Variants of a minibinder against a DUF3168 domain-containing protein

The target was a DUF3168 domain-containing protein from Streptosporangiaceae.

Target sequence: MSHIADADPIPAAIAHLSADPELTAKLGGPGRVGAAHRPPYPRLRVRPAVGGTEDLRTHRVGVPLRLEALDSLERPVGEERLKRIIHLALAVLAALPEIPLEPGEPIITEVTSSGGGPVPEADGRLRWIGNALIAAHPG

Starting binder sequence: GFKEFMDFLTEVMESPNYEKELKKAYKKLDKMISDSIKDIKKYAKEYGKYSKEAVKLLKILKKLMKYAEKKGKGLVNVEYYAVMWEDIMEMLKQ

Predicted structure:
Amino acid sequence: MSHIADADPIPAAIAHLSADPELTAKLGGPGRVGAAHRPPYPRLRVRPAVGGTEDLRTHRVGVPLRLEALDSLERPVGEERLKRIIHLALAVLAALPEIPLEPGEPIITEVTSSGGGPVPEADGRLRWIGNALIAAHPG
Amino acid sequence: GFKEFMDFLTEVMESPNYEKELKKAYKKLDKMISDSIKDIKKYAKEYGKYSKEAVKLLKILKKLMKYAEKKGKGLVNVEYYAVMWEDIMEMLKQ
């Protein structure tokens, strides 16, 4: 394995999702996509699922992502909106292989996805879950 | 800790001094990770069998952060690295 720059597509995927105007509108504004579980809600949380960081250091590594559309406790938007947020997010990710990226960034070659929900948290916060597998290699 | 850092990032997102505050965010997180490495090494027996793996992962994370900052990556990357840091520290509680 060479010392090629890390091919970690997760921050790139978050940035891409954040830039989509339709998804931003469905979430209710900017700043609602990220790795952390924090306000404002509804929020789209994007995390690595299983397979870890070491898979990202090799060529054409599949990166499993878990996407969570997290509802507001104070002003919930409801299951149907969360589902639409997830389906739209997965569609946005599916377009990644056709988007030119900056030199040195990961090259996204495939995105495969599935989804499901609703899955409430212990405090009653509703979630809708998406899963994606992103095939990428260093640029 | 982690919660305080997340609160800070929320403020950076809306700051009129974004570029300055972003630099501060990278610096703060780098220090938090460095302090964690030192603490894990010093008290490795108390942290248990994942101590060496945690240090290895935290060192990789520092390199990722240096690269990202050099490339001008913003708050999305800092937040992601903070979450990775927290996940590594949570591994030690297993």

Every structure and binding outcome described here was computed, and none was measured by experiment.

The first variant made the swap T10K in helix 1 of the starting binder, the initial baseline. T10 had hydrogen-bonded to target R38. The modeling suggested that the swap loosened binding. No reliable pose emerged, but a positive lysine beside the target's arginine would plausibly have replaced a hydrogen bond with repulsion.

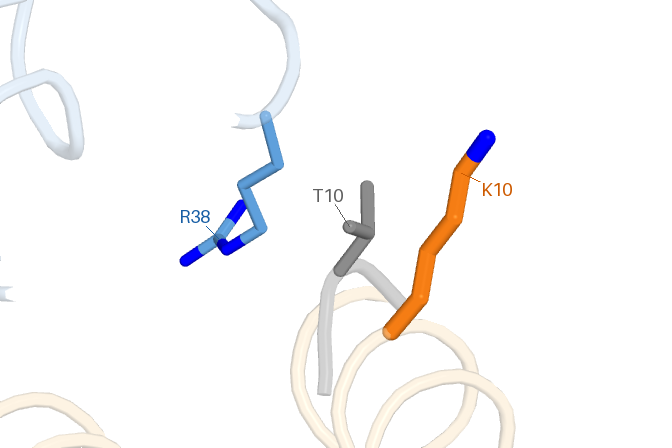
Binder T10K beside target R38, with the old side chain in gray, the new one in orange and target residues in blue. Throughout, dashed lines are the polar contacts of just the one model drawn; the text goes by what most predictions agree on, which may be fewer bonds.

Y80I and D87E were made together in binder helix 4. Y80 had hydrogen-bonded to target D8 and lain against D8, I10, P11 and A35, while D87 had formed a salt bridge with target R47. With both swaps present, predicted binding was greatly diminished. The binder could not be placed with confidence. Losing the broad aromatic ring or lengthening the acidic side chain could each have spoiled the fit.

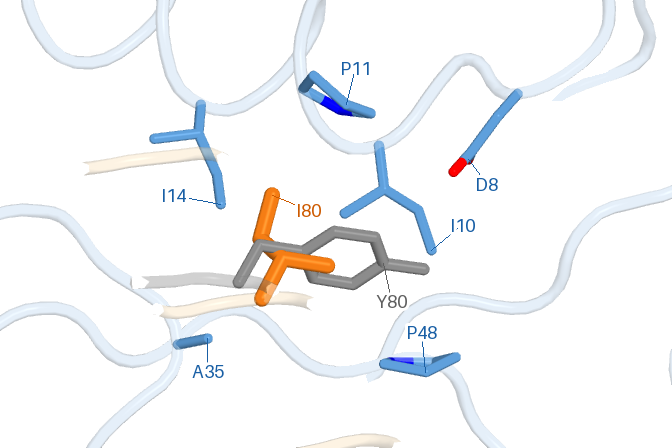
Binder Y80I with target D8, I10, P11, I14, A35 and P48.

D87T changed only the binder aspartate that paired with target R47. Its computed effect on binding was unfavorable. There was no dependable pose to inspect, although neutral threonine cannot form a salt bridge, which probably accounted for the loss.

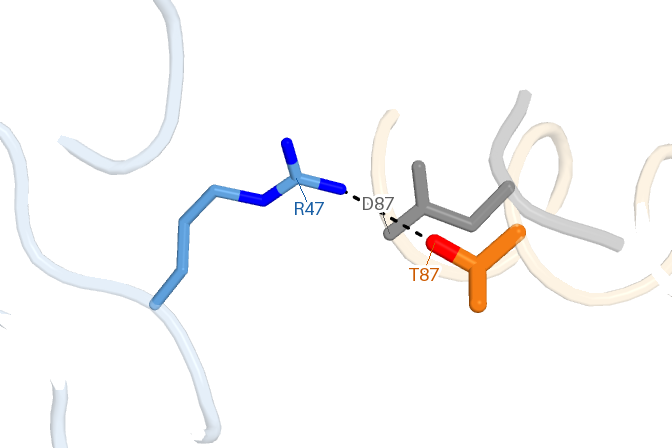
Binder D87T beside target R47.

Y67F removed the hydroxyl from a tyrosine in binder helix 3 that rested on target A5. Predicted affinity declined from the baseline. The variant's placement was uncertain, and the earlier contacts did not explain the result, since the tyrosine had shown no hydrogen bond to the target.

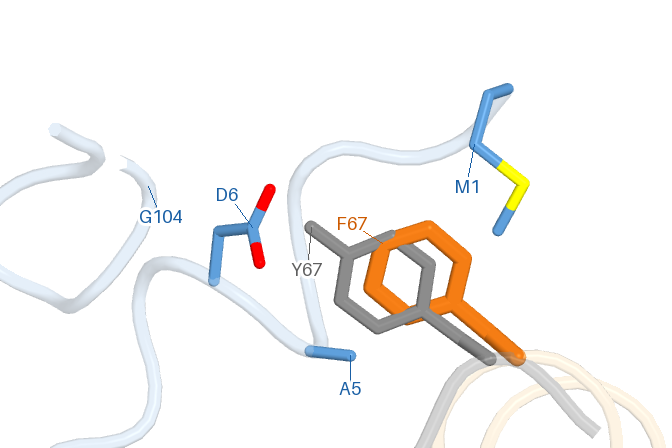
Binder Y67F with target M1, A5, D6 and G104.

V83W replaced a valine in binder helix 4 that sat against target A35, A36 and R47. This variant was predicted to bind far worse, and it yielded no trustworthy pose. Tryptophan was probably too large for a site where the helix approached the target closely.

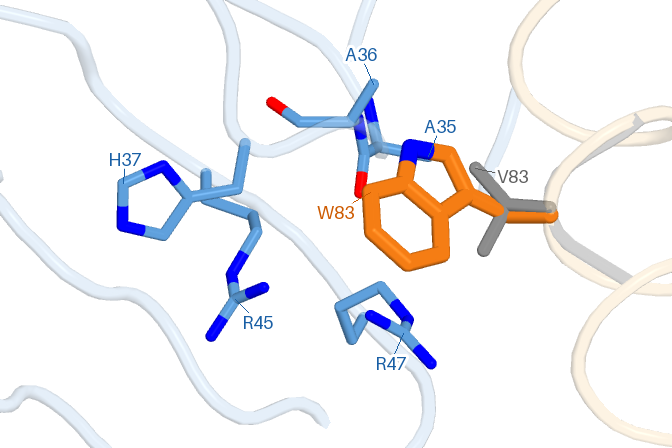
Binder V83W, overlaid on the baseline pose, with target A35, A36, H37, R45 and R47.

N77Y, also in binder helix 4, replaced an asparagine that contacted target P11. Computed affinity was far higher than that of the baseline. The tyrosine kept the P11 contact and added a hydrogen bond to the backbone of target A12. Nearby, binder V76 gained contact with target A15, while binder Y80 no longer lay against target D8. An aromatic ring pairs well with proline, and the longer side chain probably helped by also reaching the target helix's backbone. This variant became the baseline.

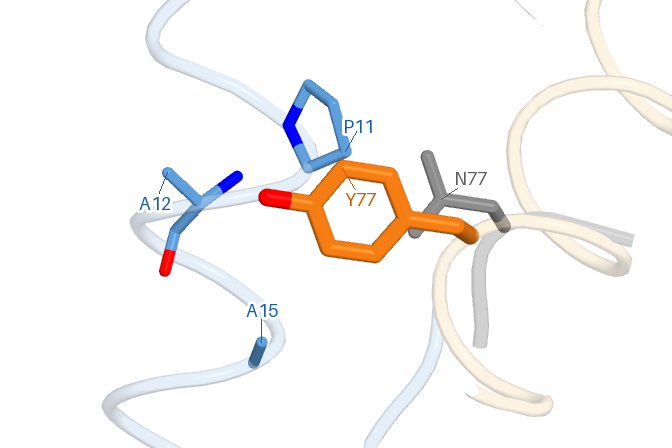
Binder N77Y with target P11, A12 and A15.

M13R and Y80W were then combined. M13, in binder helix 1, had touched target G31, and Y80 had covered target I10, P11 and A35. The modeled complex indicated much looser binding. Binder R13 still met G31, W80 added target I14 and P48 to the tyrosine's contacts, and binder D7 gained a salt bridge with target R38. However, binder E79 lost its packing against target G34 and A36 and its hydrogen bond to the A36 backbone. The larger ring may have shifted helix 4 off that loop, or the new arginine may have been unwelcome near target R38, but the two effects could not be separated.

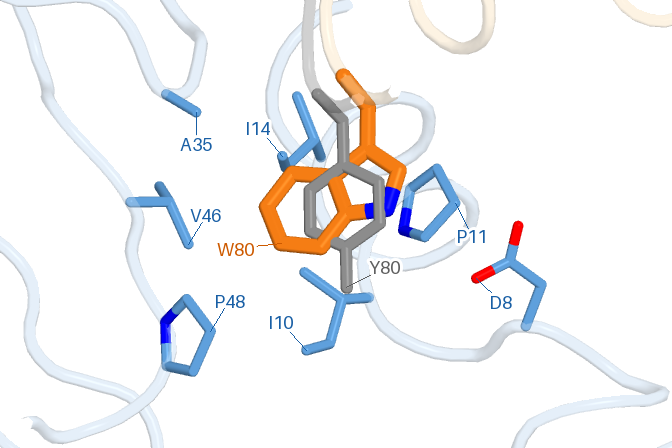
Binder Y80W with target D8, I10, P11, I14, A35, V46 and P48.

Y67Q replaced the binder tyrosine that, in this baseline, only grazed target A5. In its presence, modeled binding appeared essentially unaffected. The glutamine hydrogen-bonded to target D6, while binder M91 lost contact with target T53, so a small gain and a small loss may have canceled. The swap was not kept.

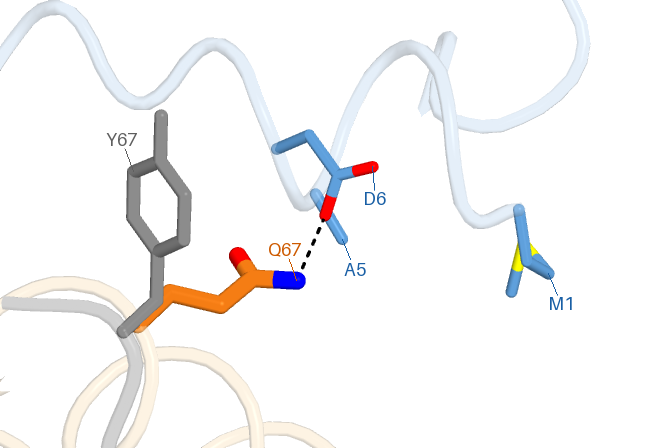
Binder Y67Q with target M1, A5 and D6.

M6I and M13Q replaced two methionines in binder helix 1, which had leaned on target R38 and G31, respectively. Their joint effect on predicted binding was favorable. I6 contacted target A36 as well as R38. Q13 stayed against target G31 and hydrogen-bonded both to its backbone and to R38, and binder E79 gained packing against R38. Glutamine's amide probably suited this polar stretch of loop better than methionine, although neither swap was tested alone. Both were carried into the new baseline alongside N77Y.

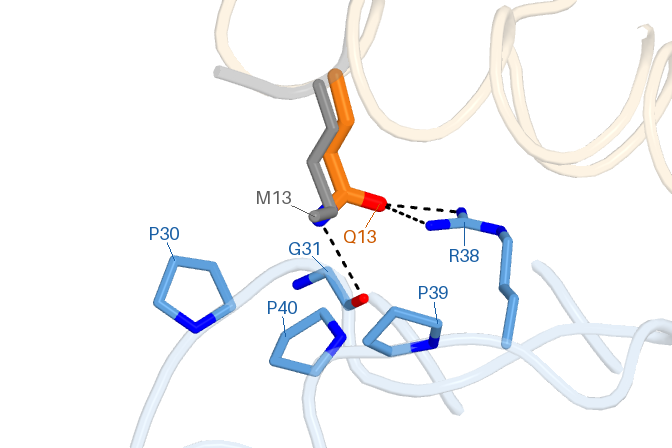
Binder M13Q with target P30, G31, R38, P39 and P40.

T10S was paired with L57K in binder helix 3. T10 had made only glancing contact with target R38 and P39, and L57 had rested on target T53. Predicted affinity showed no real departure from the baseline. S10 hydrogen-bonded to target R38, but K57 found no lasting partner. Binder E53 also lost its salt bridge with target R57, and binder I88 its contact with target T53. Either these contacts mattered little or the new bond offset their loss. Neither swap was retained.

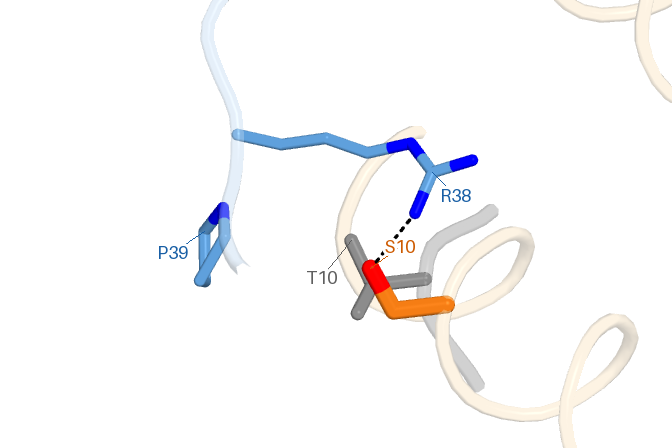
Binder T10S with target R38 and P39.

Y67F was tried again on the current baseline, where binder Y67 lay against target A5 and D6. The variant was expected to bind about as well as the baseline and was not adopted. The phenylalanine contacted target H3 and A5, and binder K73 lost its salt bridge with target E105. The same swap had lowered predicted binding in the starting design, so the intervening changes may have made the interface more tolerant.

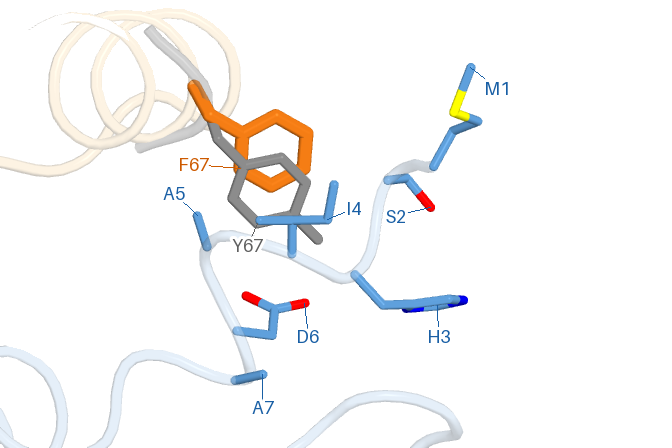
Binder Y67F with the target segment from M1 to A7.

Y77V and E79Q together altered binder helix 4. Y77 had engaged target P11 and the A12 backbone. E79 had nestled against target G34, A36 and R38, hydrogen-bonded to the backbones of A35 and A36, and formed salt bridges with R38 and R43. Computed affinity was far lower than that of the baseline, and no reliable pose was obtained. Valine lacks tyrosine's reach and hydroxyl, and glutamine lacks the charge to pair with arginines, so either swap or both could have been responsible.

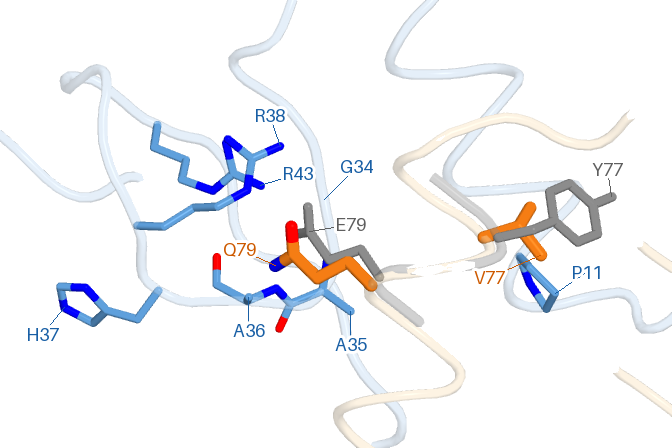
Binder E79Q and Y77V, overlaid on the baseline pose, with target P11, G34 to R38, and R43.

Y77D, on its own, replaced the binder tyrosine that bridged target P11 and the A12 backbone. The modeled complex pointed to looser binding. The aspartate scarcely reached P11. Binder V76 lost contact with target A15 and binder D87 lost its salt bridge with target R47, although binder Y67 picked up target H3. A short, charged side chain seemed a poor match for this largely nonpolar patch, and it may have unsettled the rest of helix 4.

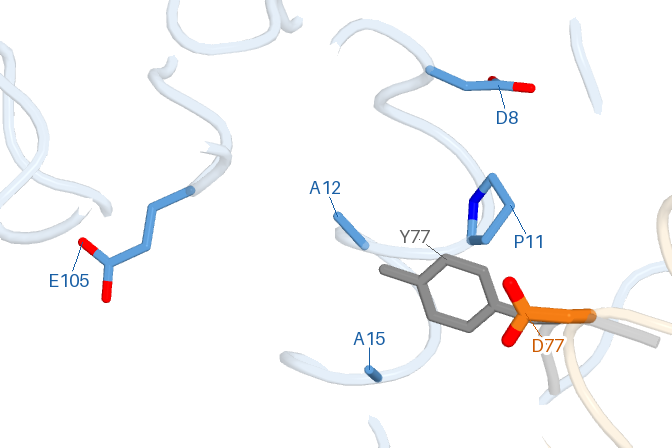
Binder Y77D with target D8, P11, A12, A15 and E105.

T10Y enlarged the binder threonine that brushed target R38 and P39. With the tyrosine present, predicted binding appeared about the same. The ring settled against target P39 and P40, but this extra packing, perhaps too peripheral, brought no clear benefit, and the baseline stood.

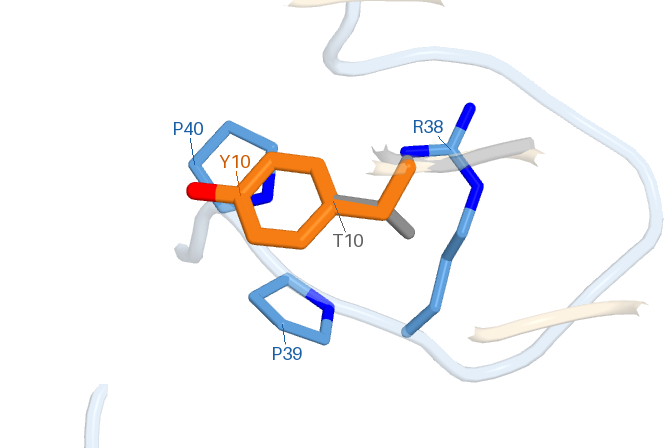
Binder T10Y with target R38, P39 and P40.

Y81N replaced a tyrosine in binder helix 4 that lightly touched target D8 and P11. Its computed effect on binding was roughly neutral. The asparagine made no persistent target contact, suggesting that this position had contributed little. The swap was set aside.

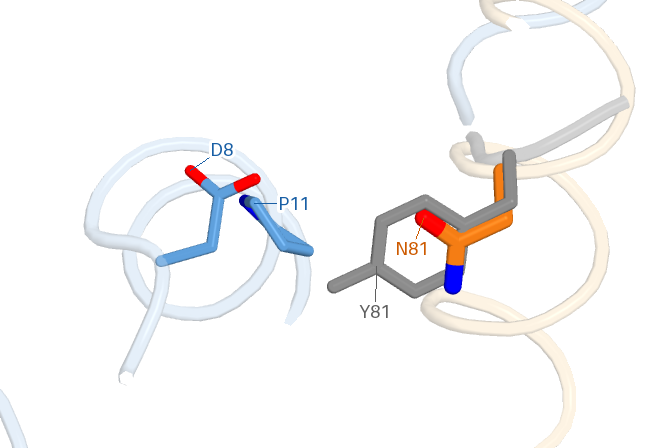
Binder Y81N with target D8 and P11.

M84L exchanged a methionine in binder helix 4 that lay against target P48 and G52. Predicted affinity stayed close to the baseline. The leucine kept G52 and traded P48 for target L56, so one nonpolar side chain apparently served about as well as the other. The methionine was retained.

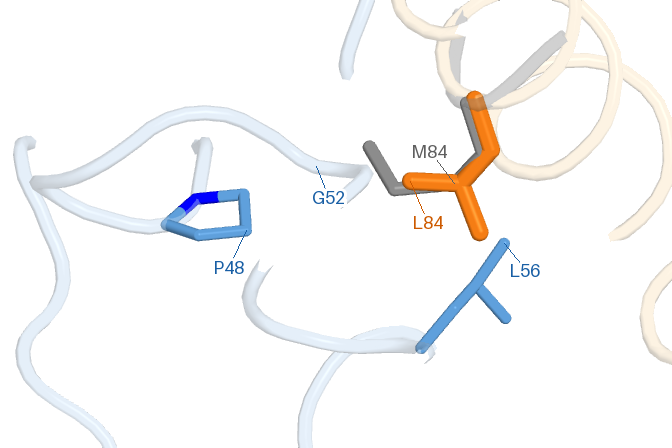
Binder M84L with target P48, G52 and L56.

The best design overall carried M6I, M13Q and N77Y. It was predicted to bind far better than the starting design, and its interface was modeled with confidence.

Final binder sequence: GFKEFIDFLTEVQESPNYEKELKKAYKKLDKMISDSIKDIKKYAKEYGKYSKEAVKLLKILKKLMKYAEKKGKGLVYVEYYAVMWEDIMEMLKQ

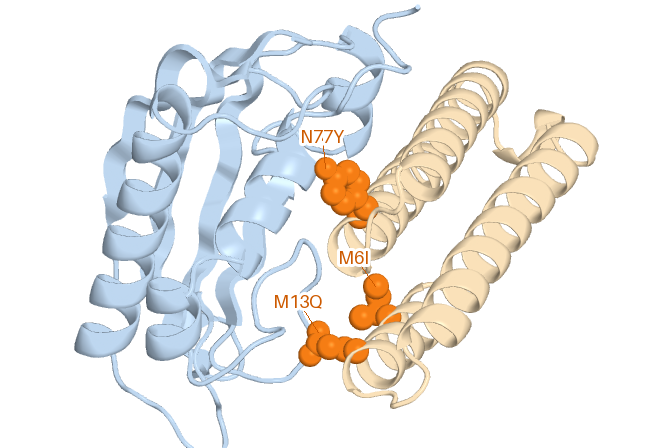
The whole final complex, with the target in pale blue, the binder in pale orange and the side chains that differ from the start as orange spheres.

Taken together, the predictions favored an interface carried mainly by binder helix 4. The clearest preferences were for tyrosine at position 77, spanning target P11 and the A12 backbone, a compact valine at 83, and aspartate at 87 facing target R47. Binder E79, paired with target R38 and R43, and binder Y80, on the nonpolar patch around target I10 and P11, also appeared central, though each was changed only alongside another residue. In binder helix 1, the favored combination was a branched nonpolar residue at 6 and a hydrogen-bonding amide at 13, both near target R38.

Binder positions 10, 57, 67, 81 and 84 accepted the swaps tried on the later baselines without a predicted gain, so a new contact alone was not enough. The predictions argued against lysine at 10, a short acid at 77, bulk at 83 and loss of the charge at 87 and, less certainly, against neutralizing E79 or resizing Y80.